# Substitutions in a nanobody against a bacterial DUF1330 protein

The target is a bacterial DUF1330 domain-containing protein: MTAYISITREKTRDPELFEEYKSKVRSTLAAYGAVILANQGRHDVLEGAPTEGVVLLKFSTYDDALAWYHSEAYQSVSVPRLQGSDHRYVIFDGMDGS

The starting design is a nanobody: QVQLVESGGGLVQAGDSLTLSCAASGRTDSIKAMGWFRQHPGKEREFVASIIWSYGYTYYADSVKGRFTISRDDVKNMVYLQMNSLKPEDTAVYYCAARETLSIHPFARFYDYWGQGTQVTVSS

Predicted starting complex, target first:
Amino acid sequence: MTAYISITREKTRDPELFEEYKSKVRSTLAAYGAVILANQGRHDVLEGAPTEGVVLLKFSTYDDALAWYHSEAYQSVSVPRLQGSDHRYVIFDGMDGS
Amino acid sequence: QVQLVESGGGLVQAGDSLTLSCAASGRTDSIKAMGWFRQHPGKEREFVASIIWSYGYTYYADSVKGRFTISRDDVKNMVYLQMNSLKPEDTAVYYCAARETLSIHPFARFYDYWGQGTQVTVSS
Repeated sequence: MTAYISITREKTRDPELFEEYKSKVRSTLAAYGAVILANQGRHDVLEGAPTEGVVLLKFSTYDDALAWYHSEAYQSVSVPRLQGSDHRYVIFDGMDGS
Repeated sequence: QVQLVESGGGLVQAGDSLTLSCAASGRTDSIKAMGWFRQHPGKEREFVASIIWSYGYTYYADSVKGRFTISRDDVKNMVYLQMNSLKPEDTAVYYCAARETLSIHPFARFYDYWGQGTQVTVSS
């Protein structure tokens, strides 16, 4: 079943640390068949707390999404992101036949 | 409520091996990830290794990769840290930690439960 990870950037405390993360993260995705459906484009918050940016990733399976998130490659490049910014990551199933 | 108890610490020589154990009790079904941190004298706790309980994904600090191995026994609710090729700089108090969220993070602020620590001392 197709799966997704939605990512909202809630606060950037250190833009240089976040940019370091951004420069490295894309190379971690290909081995897991990830497709970037949205990447920090135009957005508007219609309800709820402010959000500075939105990313949407698609994976062939929920297990592929988990494997990517917990991979050594991704975890290593994510250290500056965790130090310099706050995000909300949610993994979820898509619908059958998608 | 979850209680974590570490064991297996001690005094060893550089180059030796040691296995730390962590027993989890209480509401252990709420635990999603477990890990090890260590604290050198006068320093903050630093990440050593972590494991996702249900999926077995692991992550290691660069300073211990290739020398340390984290593993679990979900029947006994145990987590182990096998430490090989120990160096004097590995001397620290080692803490077991656990969290209820399905993720590995290398920062102490993300862990919900902590053990009391076990001393590891590596002499030259």

Residues are numbered sequentially along each chain, without an antibody scheme. All structures and binding effects here are inferred by computation, not observed.

The nanobody sits on a largely helical patch. From CDR2, Ile52, Tyr55, Tyr57 and Tyr59 cover target Leu66, Ala67, His70 and Gln75. CDR3 meets target Tyr69, His70, Leu82 and Gln83, while framework Lys65 forms a salt bridge with target Glu72.

## L102S

Should L102S be considered a downgrade from the starting design?

Prediction: Yes, a downgrade. Leu102 in CDR3 only grazes target Leu66 and His70, yet with serine the nanobody has no reliable pose. The leucine may support the loop's shape, which small, polar serine could fail to do.

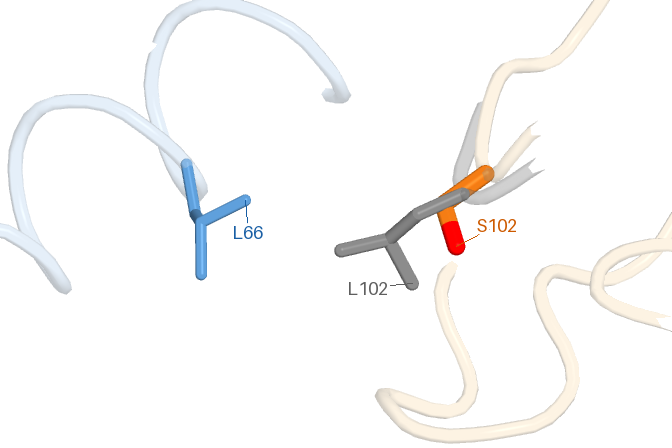
L102S beside target Leu66, with the old side chain gray, the new one orange and target residues blue. The close-ups each come from a single predicted structure, whose polar contacts are dashed; a bond that most other predictions lack is treated as absent in the text.

## Y57V+Y59D

Does Y57V+Y59D help, hurt or make no difference?

Prediction: It hurts. Tyr57 lies against target Leu66, Ala67 and His70, and Tyr59 against target Gln75. Replacing both rings with shorter side chains probably removes much of CDR2's contact surface, and no dependable pose remains.

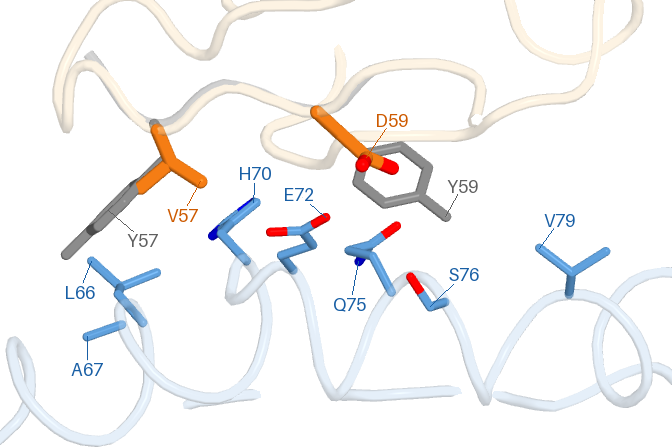
Y57V+Y59D laid onto the earlier design's pose, near target Leu66, Ala67, His70 and Gln75.

## I52T+W53L

Is I52T+W53L harmful or helpful to the complex?

Prediction: Helpful, and this candidate becomes the running best. In CDR2, Thr52 touches target His70 as isoleucine did, while neither Trp53 nor Leu53 makes steady contact. These contacts explain neither the gain nor which substitution supplies it.

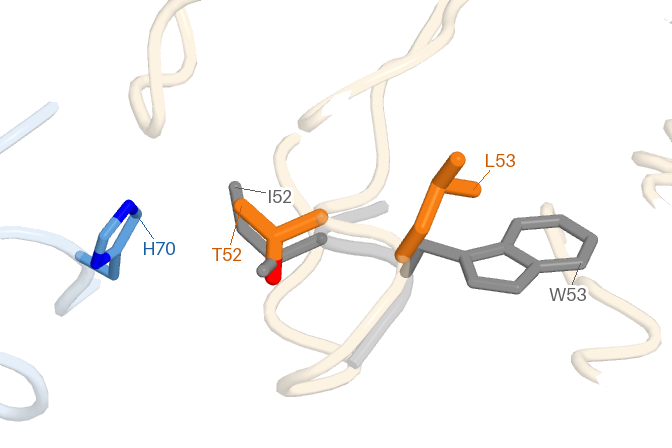
I52T+W53L with target His70.

## Y55F+Y59F

What does Y55F+Y59F mean for binding?

Prediction: Reduced binding. The phenylalanines keep the tyrosines' contacts with target Leu66 and Gln75, and binder Leu102 now rests against Leu66 too. The missing hydroxyls may matter at a partly polar surface, but the contacts show no clear cause.

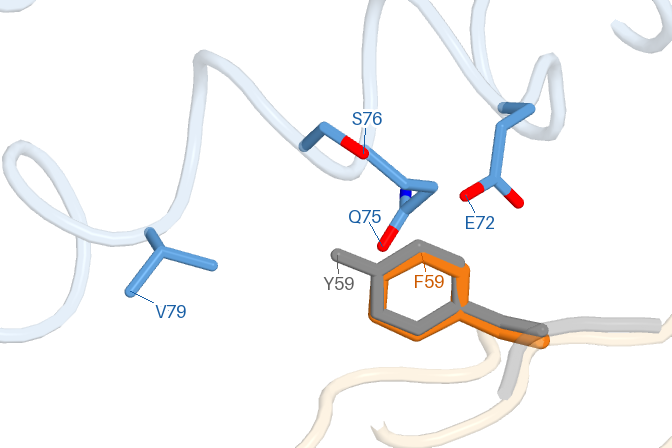
Y59F near target Glu72, Gln75, Ser76 and Val79.

## F107R

Is F107R a downgrade from the running best?

Prediction: Yes, a large one. Phe107 in CDR3 nestles against target Val79, Leu82 and Gln83, and with arginine the pose becomes uncertain. A charged side chain is probably a poor match for this mostly hydrophobic patch.

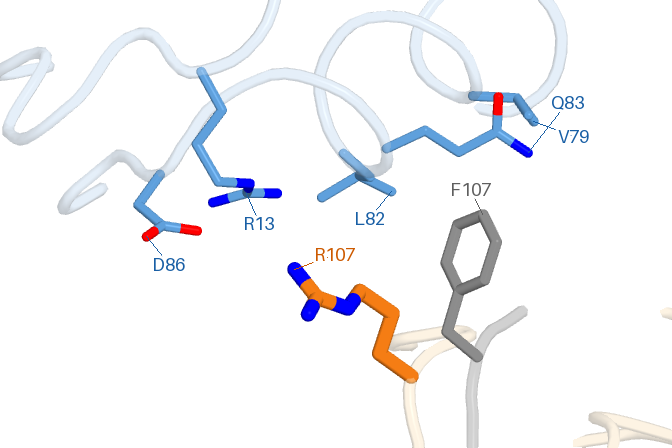
F107R among target Arg13, Val79, Leu82, Gln83 and Asp86.

## Y57H+F107L

How does Y57H+F107L rate: helpful, hurtful or neutral?

Prediction: It hurts. His57 still reaches target Leu66 and His70, but loses tyrosine's packing and backbone hydrogen bond with target Ala67. Leu107 retains only target Leu82. Binder Leu102 gains contact with Leu66, apparently too little to offset two smaller side chains.

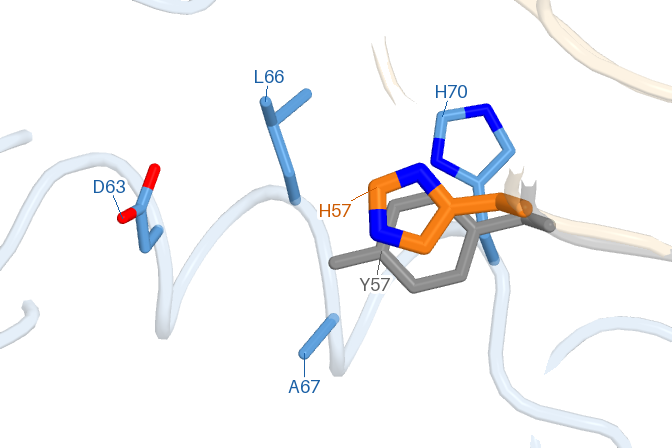
Y57H near target Asp63, Leu66, Ala67 and His70.

## Y57E+Y59F

Does Y57E+Y59F harm or help the complex?

Prediction: It is very harmful. The tyrosines spanned target Leu66, Ala67, His70 and Gln75, whereas this candidate finds no convincing placement. Glutamate plausibly fits badly against leucine and alanine, though Phe59 may share the blame.

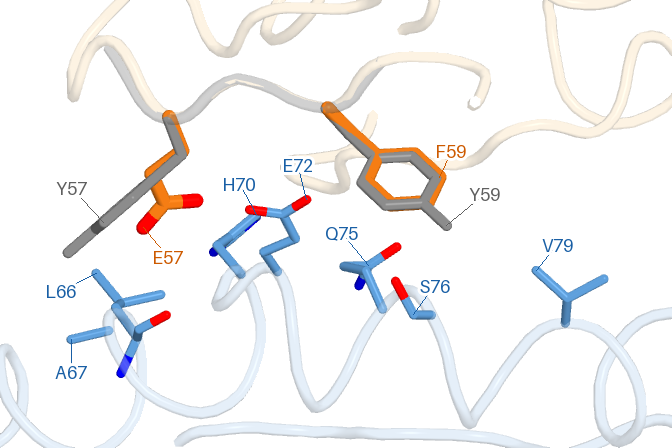
Y57E+Y59F laid onto the earlier design's pose, near target Leu66, Ala67, His70 and Gln75.

## F110I

In short, how does F110I affect binding?

Prediction: Binding is reduced. Phe110 in CDR3 leans on target Leu82, but isoleucine makes no lasting contact, even as binder His105 gains a hydrogen bond to target Ser78. Both side chains are hydrophobic, so the ring's reach or shape seems to matter.

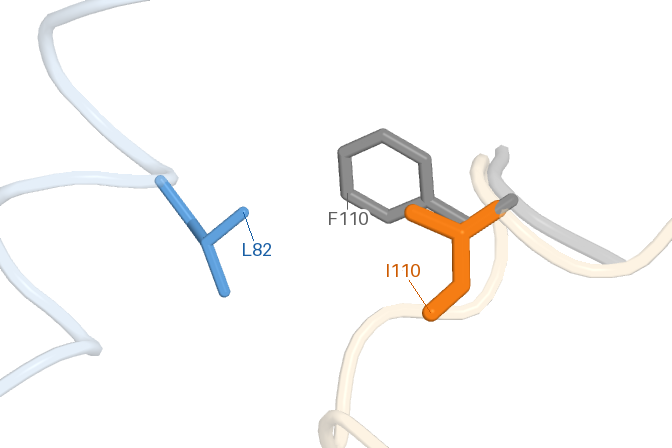
F110I with target Leu82.

## L102S+P106S

Would L102S+P106S count as a downgrade from the running best?

Prediction: Yes, a severe one. Leu102 brushes target Leu66, Tyr69 and His70, and Pro106 brushes target Val79 and Leu82. With two serines, no reliable pose emerges. Proline restricts backbone motion, so losing it may further unsettle a loop already sensitive to L102S.

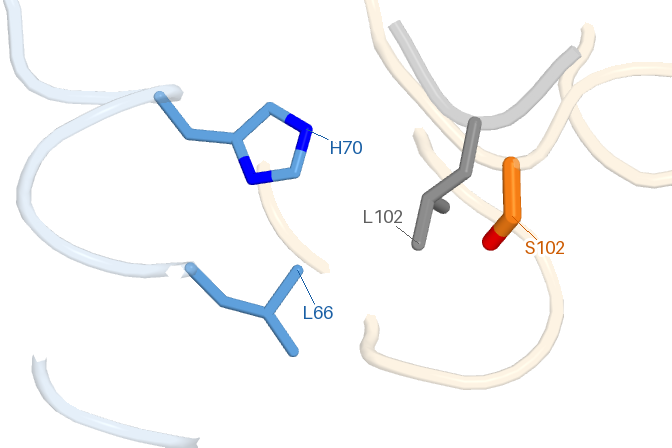
L102S near target Leu66 and His70.

## S103D+F107L

Does S103D+F107L help, hurt or leave things level?

Prediction: It hurts badly. Ser103 sat against target Tyr69, and Phe107 against target Val79, Leu82 and Gln83; now the placement is unclear. Aspartate may bring charge into a snug spot while leucine covers less surface, but their effects cannot be separated.

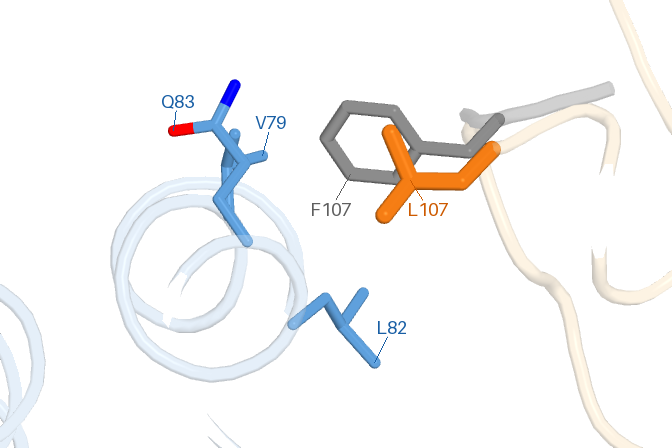
F107L near target Val79, Leu82 and Gln83.

## S103T+F110L

For the complex, is S103T+F110L harmful or helpful?

Prediction: Harmful. Thr103 hydrogen-bonds to target Tyr69 where serine packed, and binder His105 gains a hydrogen bond to target Gln75. Leu110, however, scarcely reaches target Leu82. That weakened contact echoes F110I and may outweigh the new bonds.

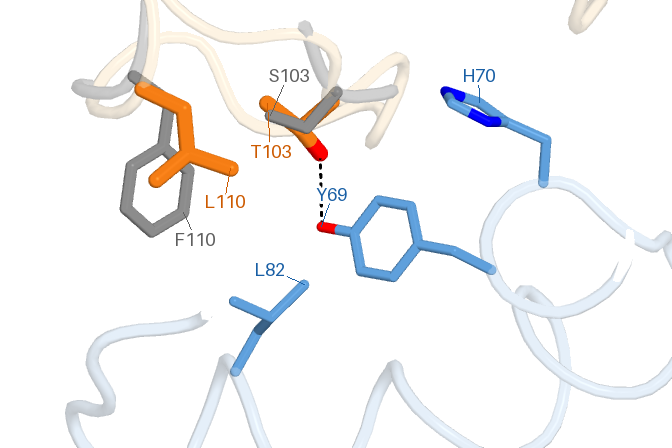
S103T+F110L with target Tyr69, His70 and Leu82.

## Y55W+F110I

What is the binding consequence of Y55W+F110I?

Prediction: Greatly reduced binding. Tyr55 and Phe110 rested on target Leu66 and Leu82 respectively, and without them the pose is unresolved. F110I alone costs less, suggesting that tryptophan adds to the damage, perhaps through its bulk.

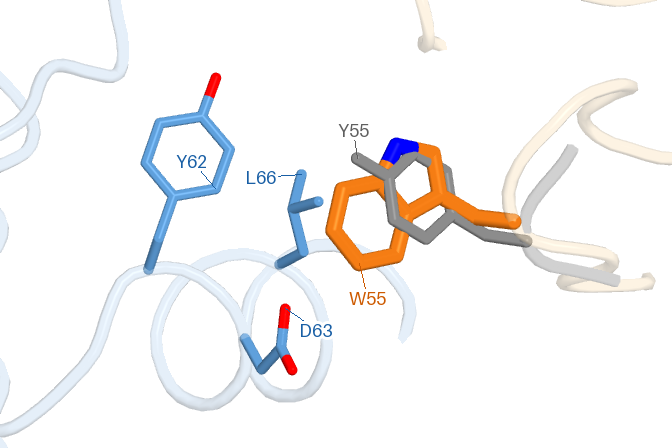
Y55W near target Tyr62, Asp63 and Leu66.

## T52S+Y55W

Should T52S+Y55W be seen as a downgrade from the running best?

Prediction: Yes, a major one, with no trustworthy pose. Serine removes a methyl group from Thr52, which touched target His70, and tryptophan enlarges the ring beside target Leu66. Trp55 is again suspect, although it is never tried alone.

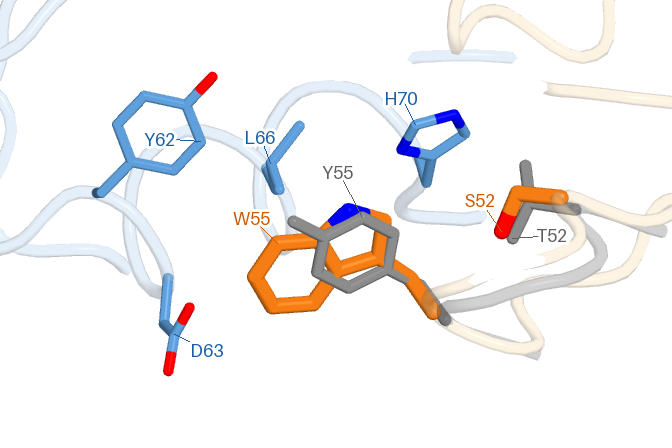
T52S+Y55W near target Tyr62, Asp63, Leu66 and His70.

## Y59R

How does Y59R rate: helpful, hurtful or neutral?

Prediction: It helps, and becomes the running best. Tyr59 simply lay against target Gln75. Arg59 keeps that contact and adds hydrogen bonds to both the glutamine's side chain and its backbone. A long hydrogen-bond donor appears to suit this polar site.

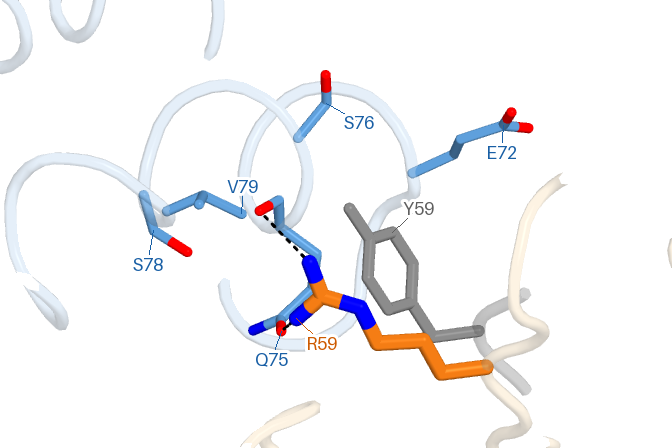
Y59R near target Glu72, Gln75, Ser76, Ser78 and Val79.

## I104L+F110Y

Is I104L+F110Y harmful or helpful to the complex?

Prediction: Helpful, and both substitutions are carried forward. Leu104 meets target His70 as isoleucine did. Phe110 only skims target Leu82 in the Arg59 design, whereas Tyr110 hydrogen-bonds to its backbone. That bond may outweigh one lost between binder His105 and target Tyr69, though Leu104 could also contribute.

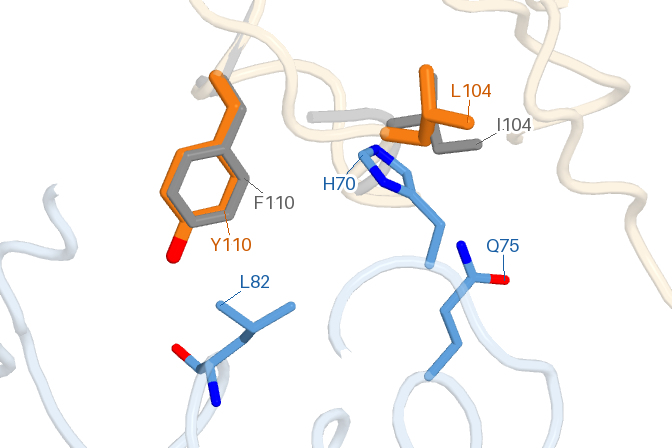
I104L+F110Y with target His70, Gln75 and Leu82.

## S103T+R109K

What does S103T+R109K do to binding?

Prediction: Binding falls sharply. Thr103 packs against target Tyr69 like serine. In CDR3, Lys109 loses arginine's hydrogen bond to the backbone of target Leu82, yet stays near positively charged target Arg13. Keeping the repulsion without the bond is a plausible cause, but threonine is not cleared.

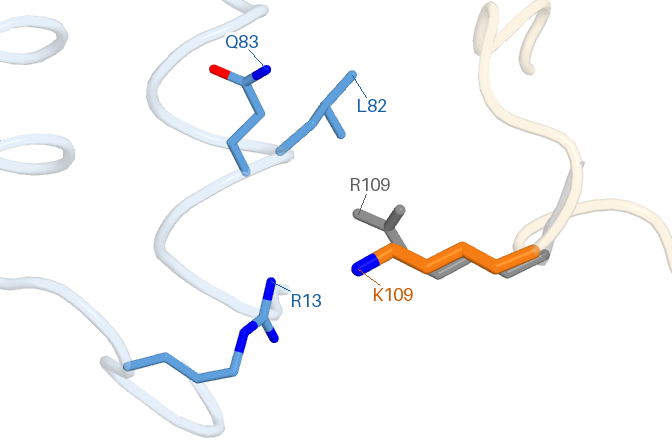
R109K near target Arg13, Leu82 and Gln83.

## What this target wants

The overall best design carries I52T+W53L+Y59R+I104L+F110Y: QVQLVESGGGLVQAGDSLTLSCAASGRTDSIKAMGWFRQHPGKEREFVASITLSYGYTRYADSVKGRFTISRDDVKNMVYLQMNSLKPEDTAVYYCAARETLSLHPFARYYDYWGQGTQVTVSS

It is predicted to bind far better than the starting design, with moderate confidence in the modelled interface.

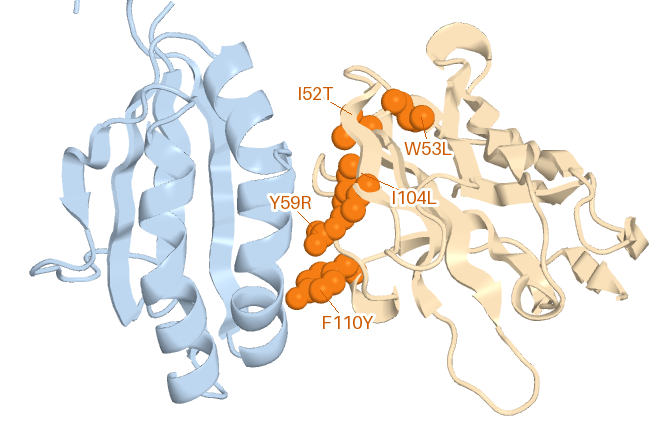
The final complex, with the target pale blue, the binder pale orange and side chains that differ from the start as orange spheres.

The predictions favor aromatic rings on the target's hydrophobic patches: binder Tyr55 on Leu66, Tyr57 across Leu66, Ala67 and His70, and Phe107 on Val79, Leu82 and Gln83. They also favor long donors that reach the target's backbone: Arg59 at Gln75, and Arg109 and Tyr110 at Leu82.

Around target Tyr69 and His70, the preferred binder has small Ser103 and Thr52 with hydrophobic Leu104 and Leu102, the last hydrogen-bonding to His70 through its own backbone.

Single substitutions argue against serine at binder position 102, arginine at 107 and isoleucine at 110. Paired ones suggest, less firmly, avoiding tryptophan at 55, smaller or acidic residues at 57, aspartate or threonine at 103, serine at 106 and lysine at 109.